# Designing a minibinder against a MazG domain protein

The target is NTP pyrophosphohydrolase MazG putative catalytic core domain-containing protein.

Target sequence: MTDQWQTLASLVDWLNRSNGTSDHETAIRVMKVGEEFGEAVAAYVGMTGQNPRKGITHSAEDVAGELVDVAVTALVALHSFTRDPRGTFEAKLARIADRVATAEKSP

Starting minibinder: NNNGFFSPGVSPEEQERRLDEFDEAFKRFKKKLKEYREAKKRGADPEEIDRLFRELQRAFGKFLEAWDVLVQ

Predicted structure:
Amino acid sequence: MTDQWQTLASLVDWLNRSNGTSDHETAIRVMKVGEEFGEAVAAYVGMTGQNPRKGITHSAEDVAGELVDVAVTALVALHSFTRDPRGTFEAKLARIADRVATAEKSP
Amino acid sequence: NNNGFFSPGVSPEEQERRLDEFDEAFKRFKKKLKEYREAKKRGADPEEIDRLFRELQRAFGKFLEAWDVLVQ
Repeated sequence: MTDQWQTLASLVDWLNRSNGTSDHETAIRVMKVGEEFGEAVAAYVGMTGQNPRKGITHSAEDVAGELVDVAVTALVALHSFTRDPRGTFEAKLARIADRVATAEKSP
Repeated sequence: NNNGFFSPGVSPEEQERRLDEFDEAFKRFKKKLKEYREAKKRGADPEEIDRLFRELQRAFGKFLEAWDVLVQ
């Protein structure tokens, strides 16, 4: 059974073989997070009917899929900035959780 | 609340205009990304690759500006 970080590393290895690891490629991987964000906004607009000429064109499932794409592309890009992407992610998540726990305890 | 989640308090006409501008800027950014990738794939020379990359960066910047307007 392959864990999620092994899967992410395999995707990064594939991208490195396909596109290289130049400074341009590093920047593009960051910009790809923006691309998936744009798709998530479009899906949300379509789910909520915010363009009245088009109405409801997307589902909650479409929005969820685009948000997963945001998360995955961000974690792929993360691999360009640390030799320990899992540790970087887990340490940051722990700090966020500590801030929430501290806020809940402060009167 | 109306369907103006991103721009609460603006008219429906202004909300629609901002959504159109965001979509247009997003499409231009995606087009520039595709152009850069295609040029890399066909082995375009370094000067063309650098030019296309700068155009891509500019399109991404315009997309971020359109987002900033959309949420004001």

All structures and binding changes here are computed predictions, not measurements.

## 1. N3P

Problem: If we introduce N3P, should we expect the binder to improve?

Solution: No, expect no meaningful change. N3, in the binder's N-terminal loop, has no lasting contact with the target, and proline only grazes target Q50. Proline stiffens a backbone, but neither that nor new contacts from binder F5 and L19 bring an evident benefit. The starting sequence remains the working design.

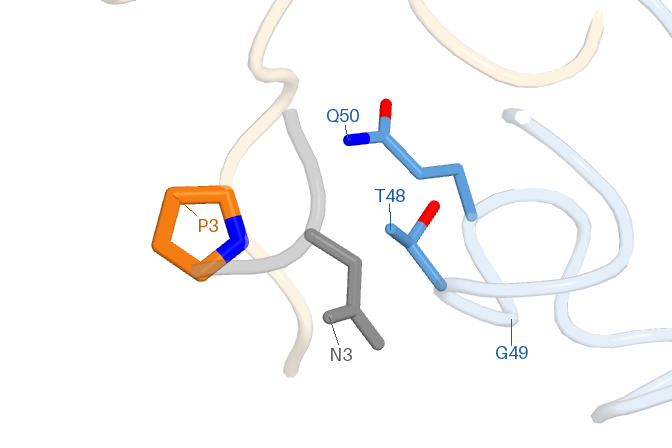
N3P near target T48, G49 and Q50, with the old side chain gray, the new one orange and target residues blue. Here and below, any dashes link polar atoms that lie close in one sampled model; the discussion ignores those that don't recur across predictions.

## 2. L56M

Problem: Does the L56M variant show higher predicted affinity than the working design?

Solution: No, predicted affinity is diminished. L56, in binder helix 2, rests against target I28 and M31, and methionine keeps the same partners. The contacts do not explain the decline, though compact leucine may fit this nonpolar patch better than a longer, flexible chain. L56 stays.

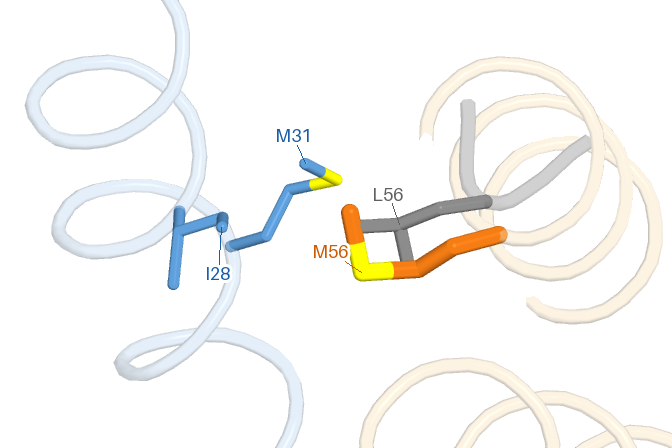
L56M with target I28 and M31.

## 3. R37E

Problem: If R37E were the only difference from the working design, would predicted binding remain the same?

Solution: No, it is predicted to increase. R37, in binder helix 1, forms a salt bridge with target E25. Reversing the charge changes the partner to target K32, which may be better placed for pairing. Meanwhile, binder L19 gains packing against target V45 and N51, and binder L56 loses target I28. R37E joins the working design.

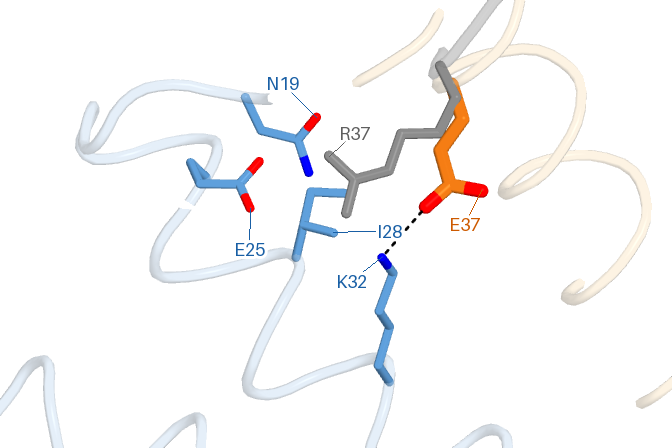
R37E with target N19, E25, I28 and K32.

## 4. F26E

Problem: How would you describe the predicted impact of F26E on binding?

Solution: Strongly negative, most likely. The ring of F26, in binder helix 1, lies across target E35, G38 and E39. Glutamate keeps only the G38 packing and brings a negative charge close to E39. Lost surface coverage and repulsion probably both contribute. F26 stays.

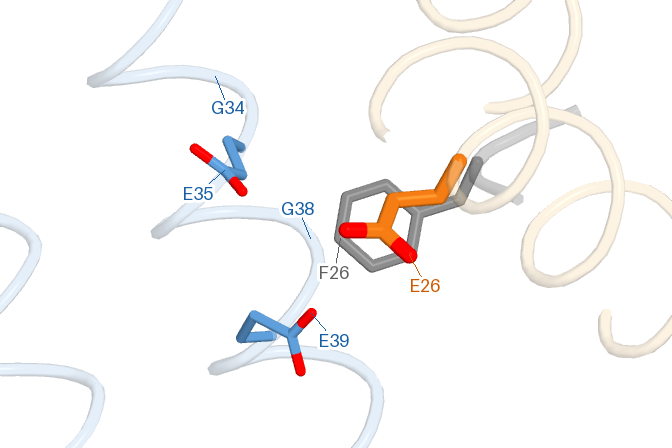
F26E with target G34, E35, G38 and E39.

## 5. Q57E

Problem: Say we engineer Q57E into the binder. Gain, loss, or no real change in predicted binding?

Solution: A predicted gain. Neither glutamine nor glutamate at this helix 2 position holds a contact with the target, so direct contacts cannot explain it. The binder's loop does shift: the backbones of G4 and F6 gain hydrogen bonds to target Y44 and Q50, respectively, and binder F5 moves from Y44 to Q50. Q57E is carried forward alongside R37E.

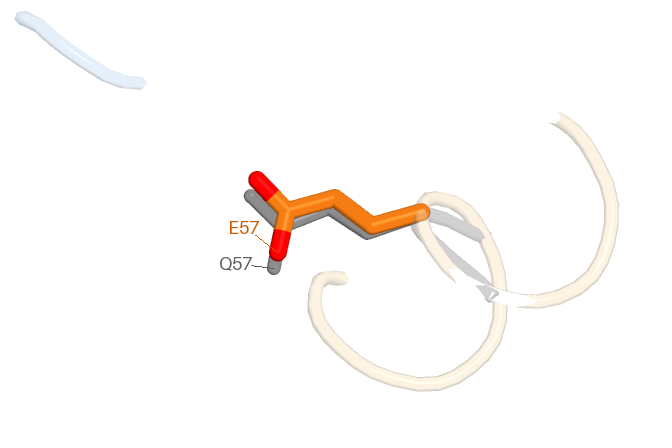
Q57E, with no target residue near enough to draw.

## 6. F29L

Problem: If we introduce F29L, should we expect the binder to improve?

Solution: No, expect a decline. F29, in binder helix 1, presses against target M31 and E35, whereas leucine makes no stable contact. Neighbouring binder K30 also loses its packing against target E35. Leucine is hydrophobic but apparently too short to span the gap, so F29 stays.

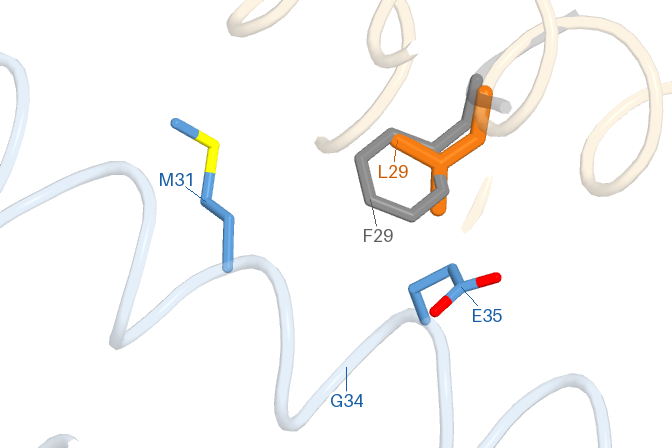
F29L with target M31, G34 and E35.

## 7. F60E

Problem: Does the F60E variant show higher predicted affinity than the working design?

Solution: No, predicted affinity falls. F60, in binder helix 2, sits against target M31, which glutamate only brushes. Methionine pairs well with aromatic rings and probably offers a carboxylate little in return for shedding water. The swap is dropped.

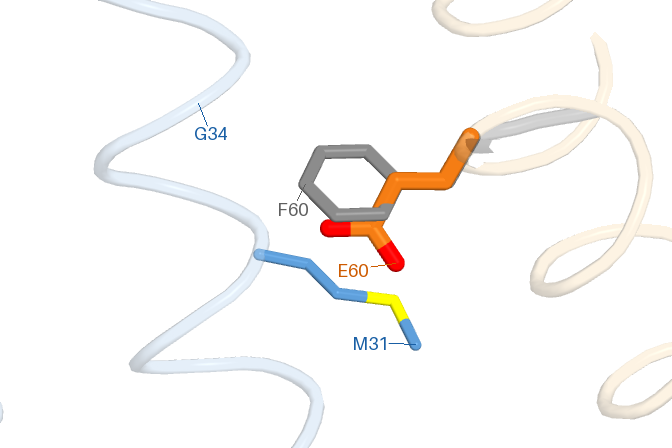
F60E with target M31 and G34.

## 8. L70Y

Problem: If L70Y were the only difference from the working design, would predicted binding remain the same?

Solution: No, it is predicted to decrease. L70, near the end of binder helix 2, lightly touches target V41, while tyrosine skims target V45 and Q50. Binder G4 and F6 lose their backbone hydrogen bonds to the target, suggesting that the larger side chain disturbs the loop. L70 stays.

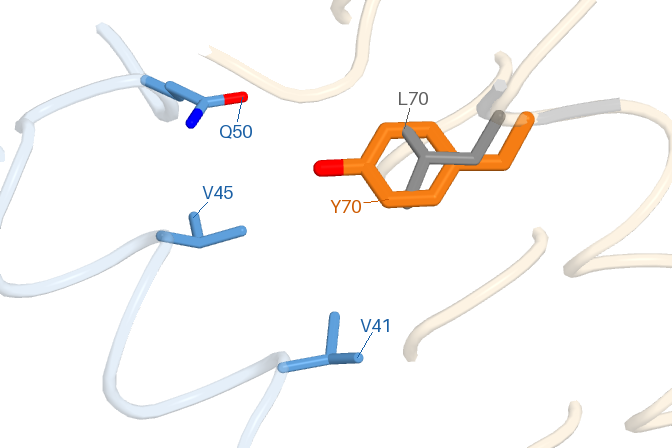
L70Y with target V41, V45 and Q50.

## 9. F53Y

Problem: How would you describe the predicted impact of F53Y on binding?

Solution: Negligible, most likely. At this position in binder helix 2, either ring nestles against target H24, A27, I28 and M31. The added hydroxyl seems to be accommodated without contributing a new interaction. The working design keeps F53.

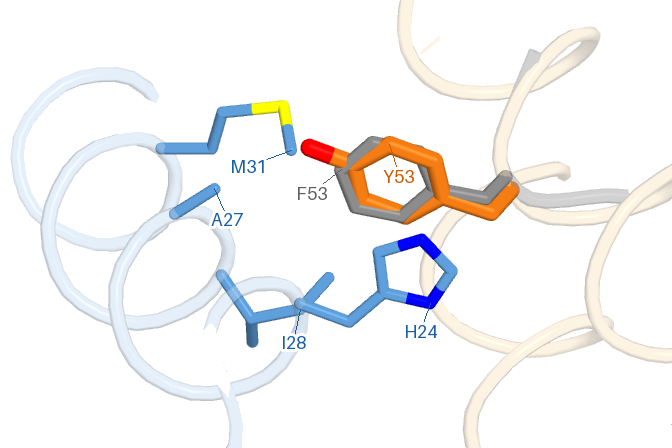
F53Y with target H24, A27, I28 and M31.

## 10. Y36H

Problem: Say we engineer Y36H into the binder. Gain, loss, or no real change in predicted binding?

Solution: No real change is predicted. Y36, in binder helix 1, leans on target I28, which the smaller histidine scarcely reaches. Binder L33 loses target I28 and binder E37 loses its salt bridge to target K32, but binder K40 gains a hydrogen bond to the backbone of target N19. These changes may offset one another. Y36 stays.

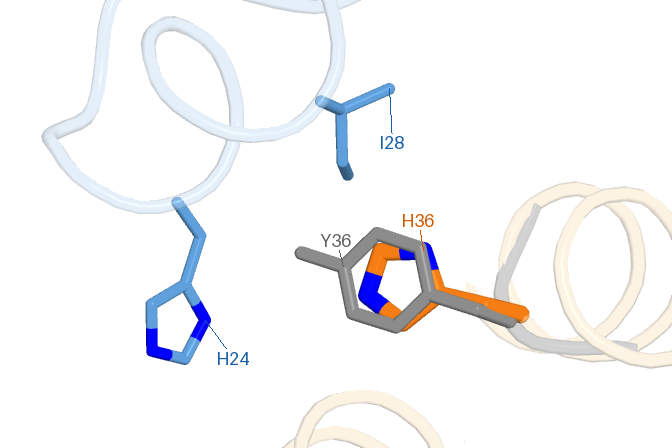
Y36H with target H24 and I28.

## 11. F5M

Problem: If we introduce F5M, should we expect the binder to improve?

Solution: No, expect no meaningful change. F5, in the binder's loop, lies against target Q50, and so does methionine. This contact apparently does not require a ring. With no advantage predicted, F5 stays.

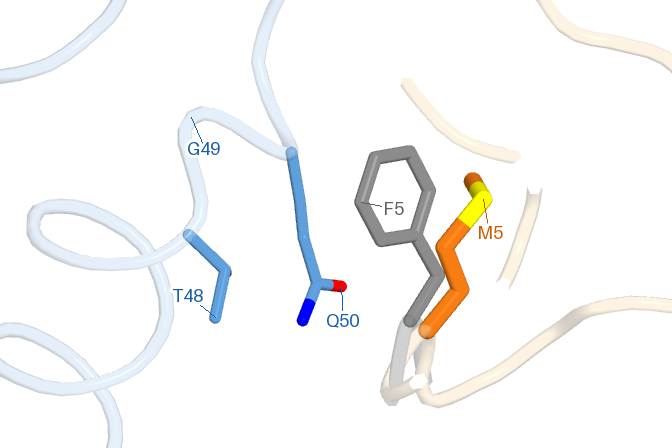
F5M with target T48, G49 and Q50.

## 12. L70R

Problem: Does the L70R variant show higher predicted affinity than the working design?

Solution: No, predicted affinity is greatly diminished. Leucine at this helix 2 position grazes target V41, and arginine adds only glancing contact with target V45 and Q50. The binder's loop rearranges, with G4 and F6 losing target Y44 as N3 and F5 take it up. As with tyrosine, extra size may unsettle the loop, and a charge beside the valines may add to the cost. L70 stays.

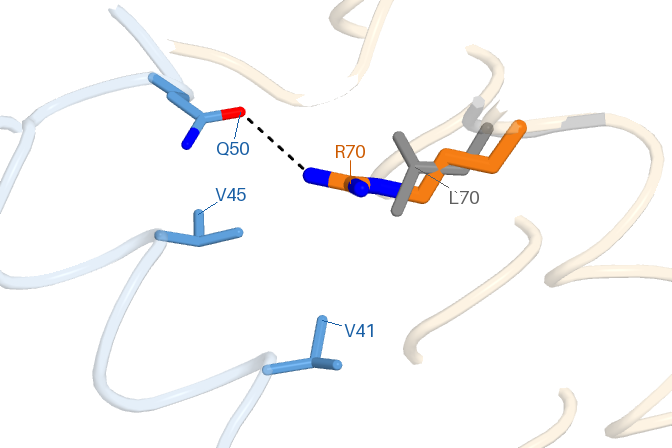
L70R with target V41, V45 and Q50.

## 13. E16L

Problem: If E16L were the only difference from the working design, would predicted binding remain the same?

Solution: Yes, it is predicted to stay about the same. E16, in binder helix 1, rests on target P52 and R53 and forms a salt bridge with R53. Leucine settles against target N51 and P52 instead, and binder G4, F6 and Q15 lose hydrogen bonds. The new packing may compensate, and binder D20 still pairs with R53. E16 stays.

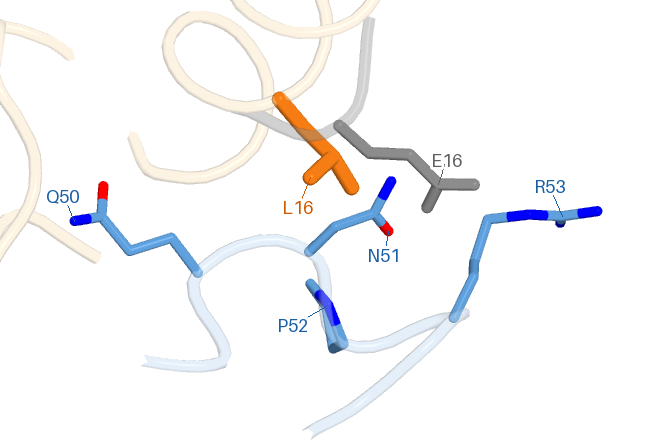
E16L with target Q50, N51, P52 and R53.

## 14. Y36I

Problem: How would you describe the predicted impact of Y36I on binding?

Solution: Negative, most likely. Both side chains meet target I28 from binder helix 1, so the local contact does not explain the decline. Since histidine is tolerated, a flat ring may suit the site better than a β-branched chain. The distant binder loop also shifts, with G4 and F6 losing target Y44. Y36 stays.

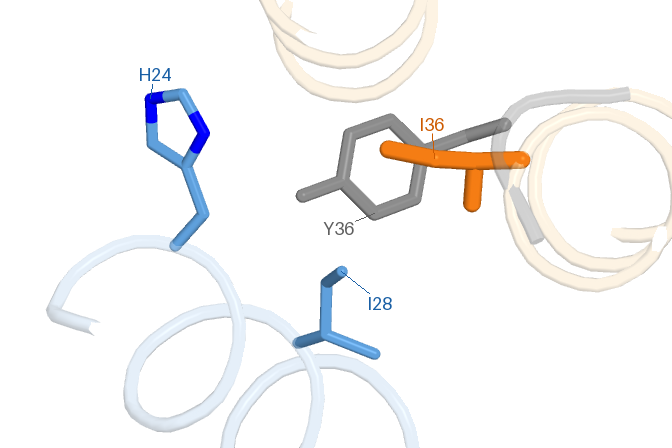
Y36I with target H24 and I28.

## 15. F63Q

Problem: Say we engineer F63Q into the binder. Gain, loss, or no real change in predicted binding?

Solution: A large predicted loss. F63, in binder helix 2, covers target G38, where the absence of a side chain leaves room for a ring. Glutamine trades that packing for a hydrogen bond to the backbone of target G34, and the binder's loop rearranges. The polar bond appears to be a poor substitute for a broad nonpolar surface. F63 stays.

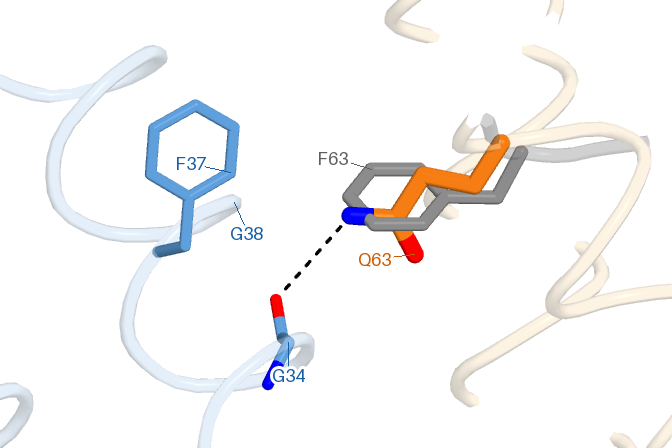
F63Q with target G34, F37 and G38.

## 16. F63A

Problem: If we introduce F63A, should we expect the binder to improve?

Solution: No, expect a steep decline. Alanine gives up the ring's contact with target G38 and finds no replacement, while the binder's loop shifts as it does with glutamine. Because polar and small nonpolar replacements both fare badly, the missing ring is the likely common cause. The swap is dropped.

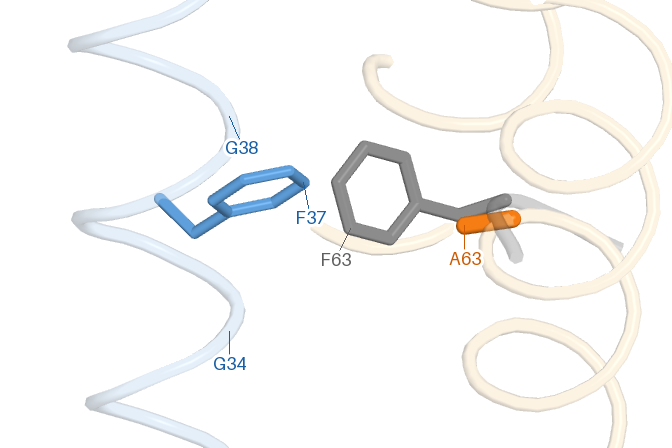
F63A with target G34, F37 and G38.

## 17. F29I

Problem: Does the F29I variant show higher predicted affinity than the working design?

Solution: No, predicted affinity falls sharply. Like leucine, isoleucine loses the ring's packing against target M31 and E35. Binder G4, F5 and F6 also lose contacts. Isoleucine branches next to the backbone and suits helices less well than leucine, which may explain the larger drop. F29 stays.

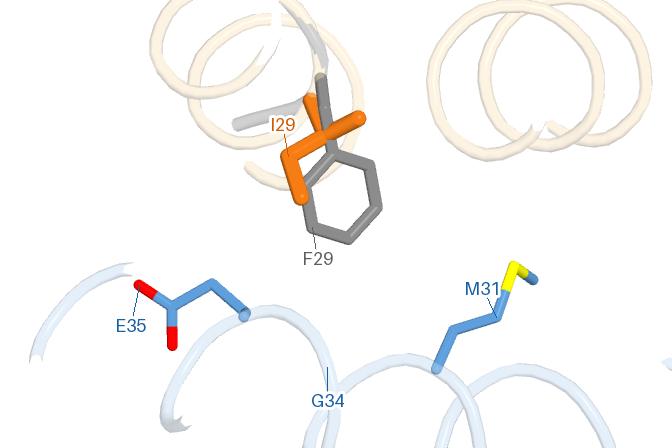
F29I with target M31, G34 and E35.

## 18. F29A

Problem: If F29A were the only difference from the working design, would predicted binding remain the same?

Solution: No, it is predicted to decrease greatly. Alanine falls short of target M31 and E35, and a new contact between binder F60 and target G34 does not compensate. Alanine favors helices, so the shared weakness of the F29 swaps is probably the loss of the ring's reach and surface. F29 stays.

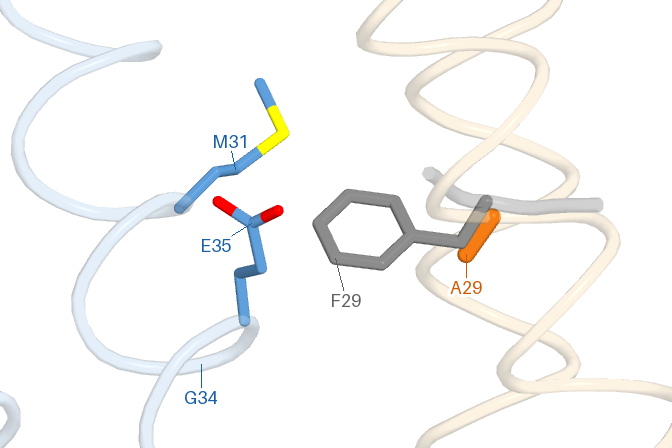
F29A with target M31, G34 and E35.

## 19. L56W

Problem: How would you describe the predicted impact of L56W on binding?

Solution: Strongly negative, most likely. Tryptophan keeps leucine's contact with target M31, but binder L33 and F53 both lose target I28. The bulky ring in helix 2 may displace its neighbours. Together with L56M, this suggests a space best fitted by leucine, which stays.

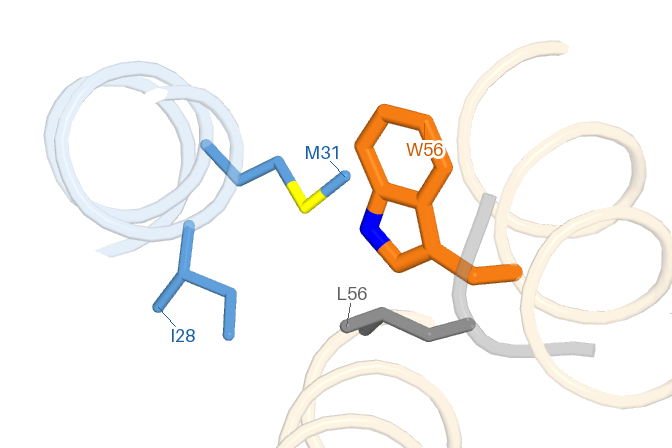
L56W with target I28 and M31.

## The final design

The best design overall carries R37E and Q57E. It is predicted to bind far better than the starting design, and its interface is modelled with confidence.

Final sequence: NNNGFFSPGVSPEEQERRLDEFDEAFKRFKKKLKEYEEAKKRGADPEEIDRLFRELERAFGKFLEAWDVLVQ

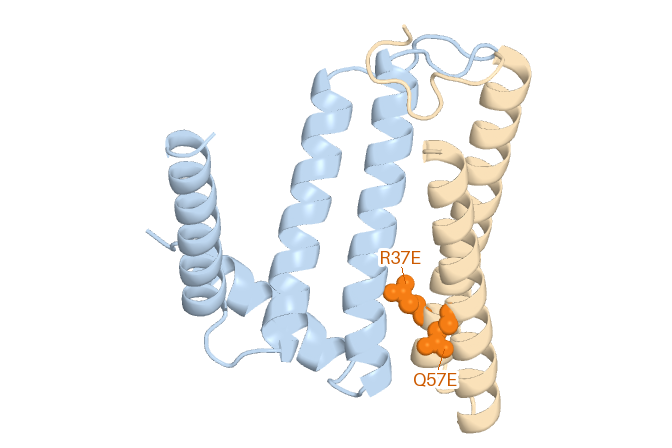
The final complex, with the target pale blue, the binder pale orange and the R37E and Q57E side chains as orange spheres.

## What this target wants from a binder

The predictions favor aromatic rings along the target helix bearing M31, E35 and G38. Binder F26, F29, F60 and F63 appear to carry this interface, since every replacement tried lowers predicted binding. Binder F6, F22 and W67 cover target V41, and binder D20 pairs with target R53, but these positions are untested.

Around that core, the predictions favor glutamate at binder position 37, within reach of target K32, and at position 57, for reasons the contacts leave unclear. Leucine is preferred at binder positions 56 and 70. Position 53 accepts phenylalanine or tyrosine, and position 36 accepts tyrosine or histidine but does worse with isoleucine. F5M and E16L are tolerated without predicted benefit.

The predictions argue against shrinking the core rings or making them polar, placing an acid against target M31 or E39, and putting longer or bulkier side chains at binder positions 56 and 70.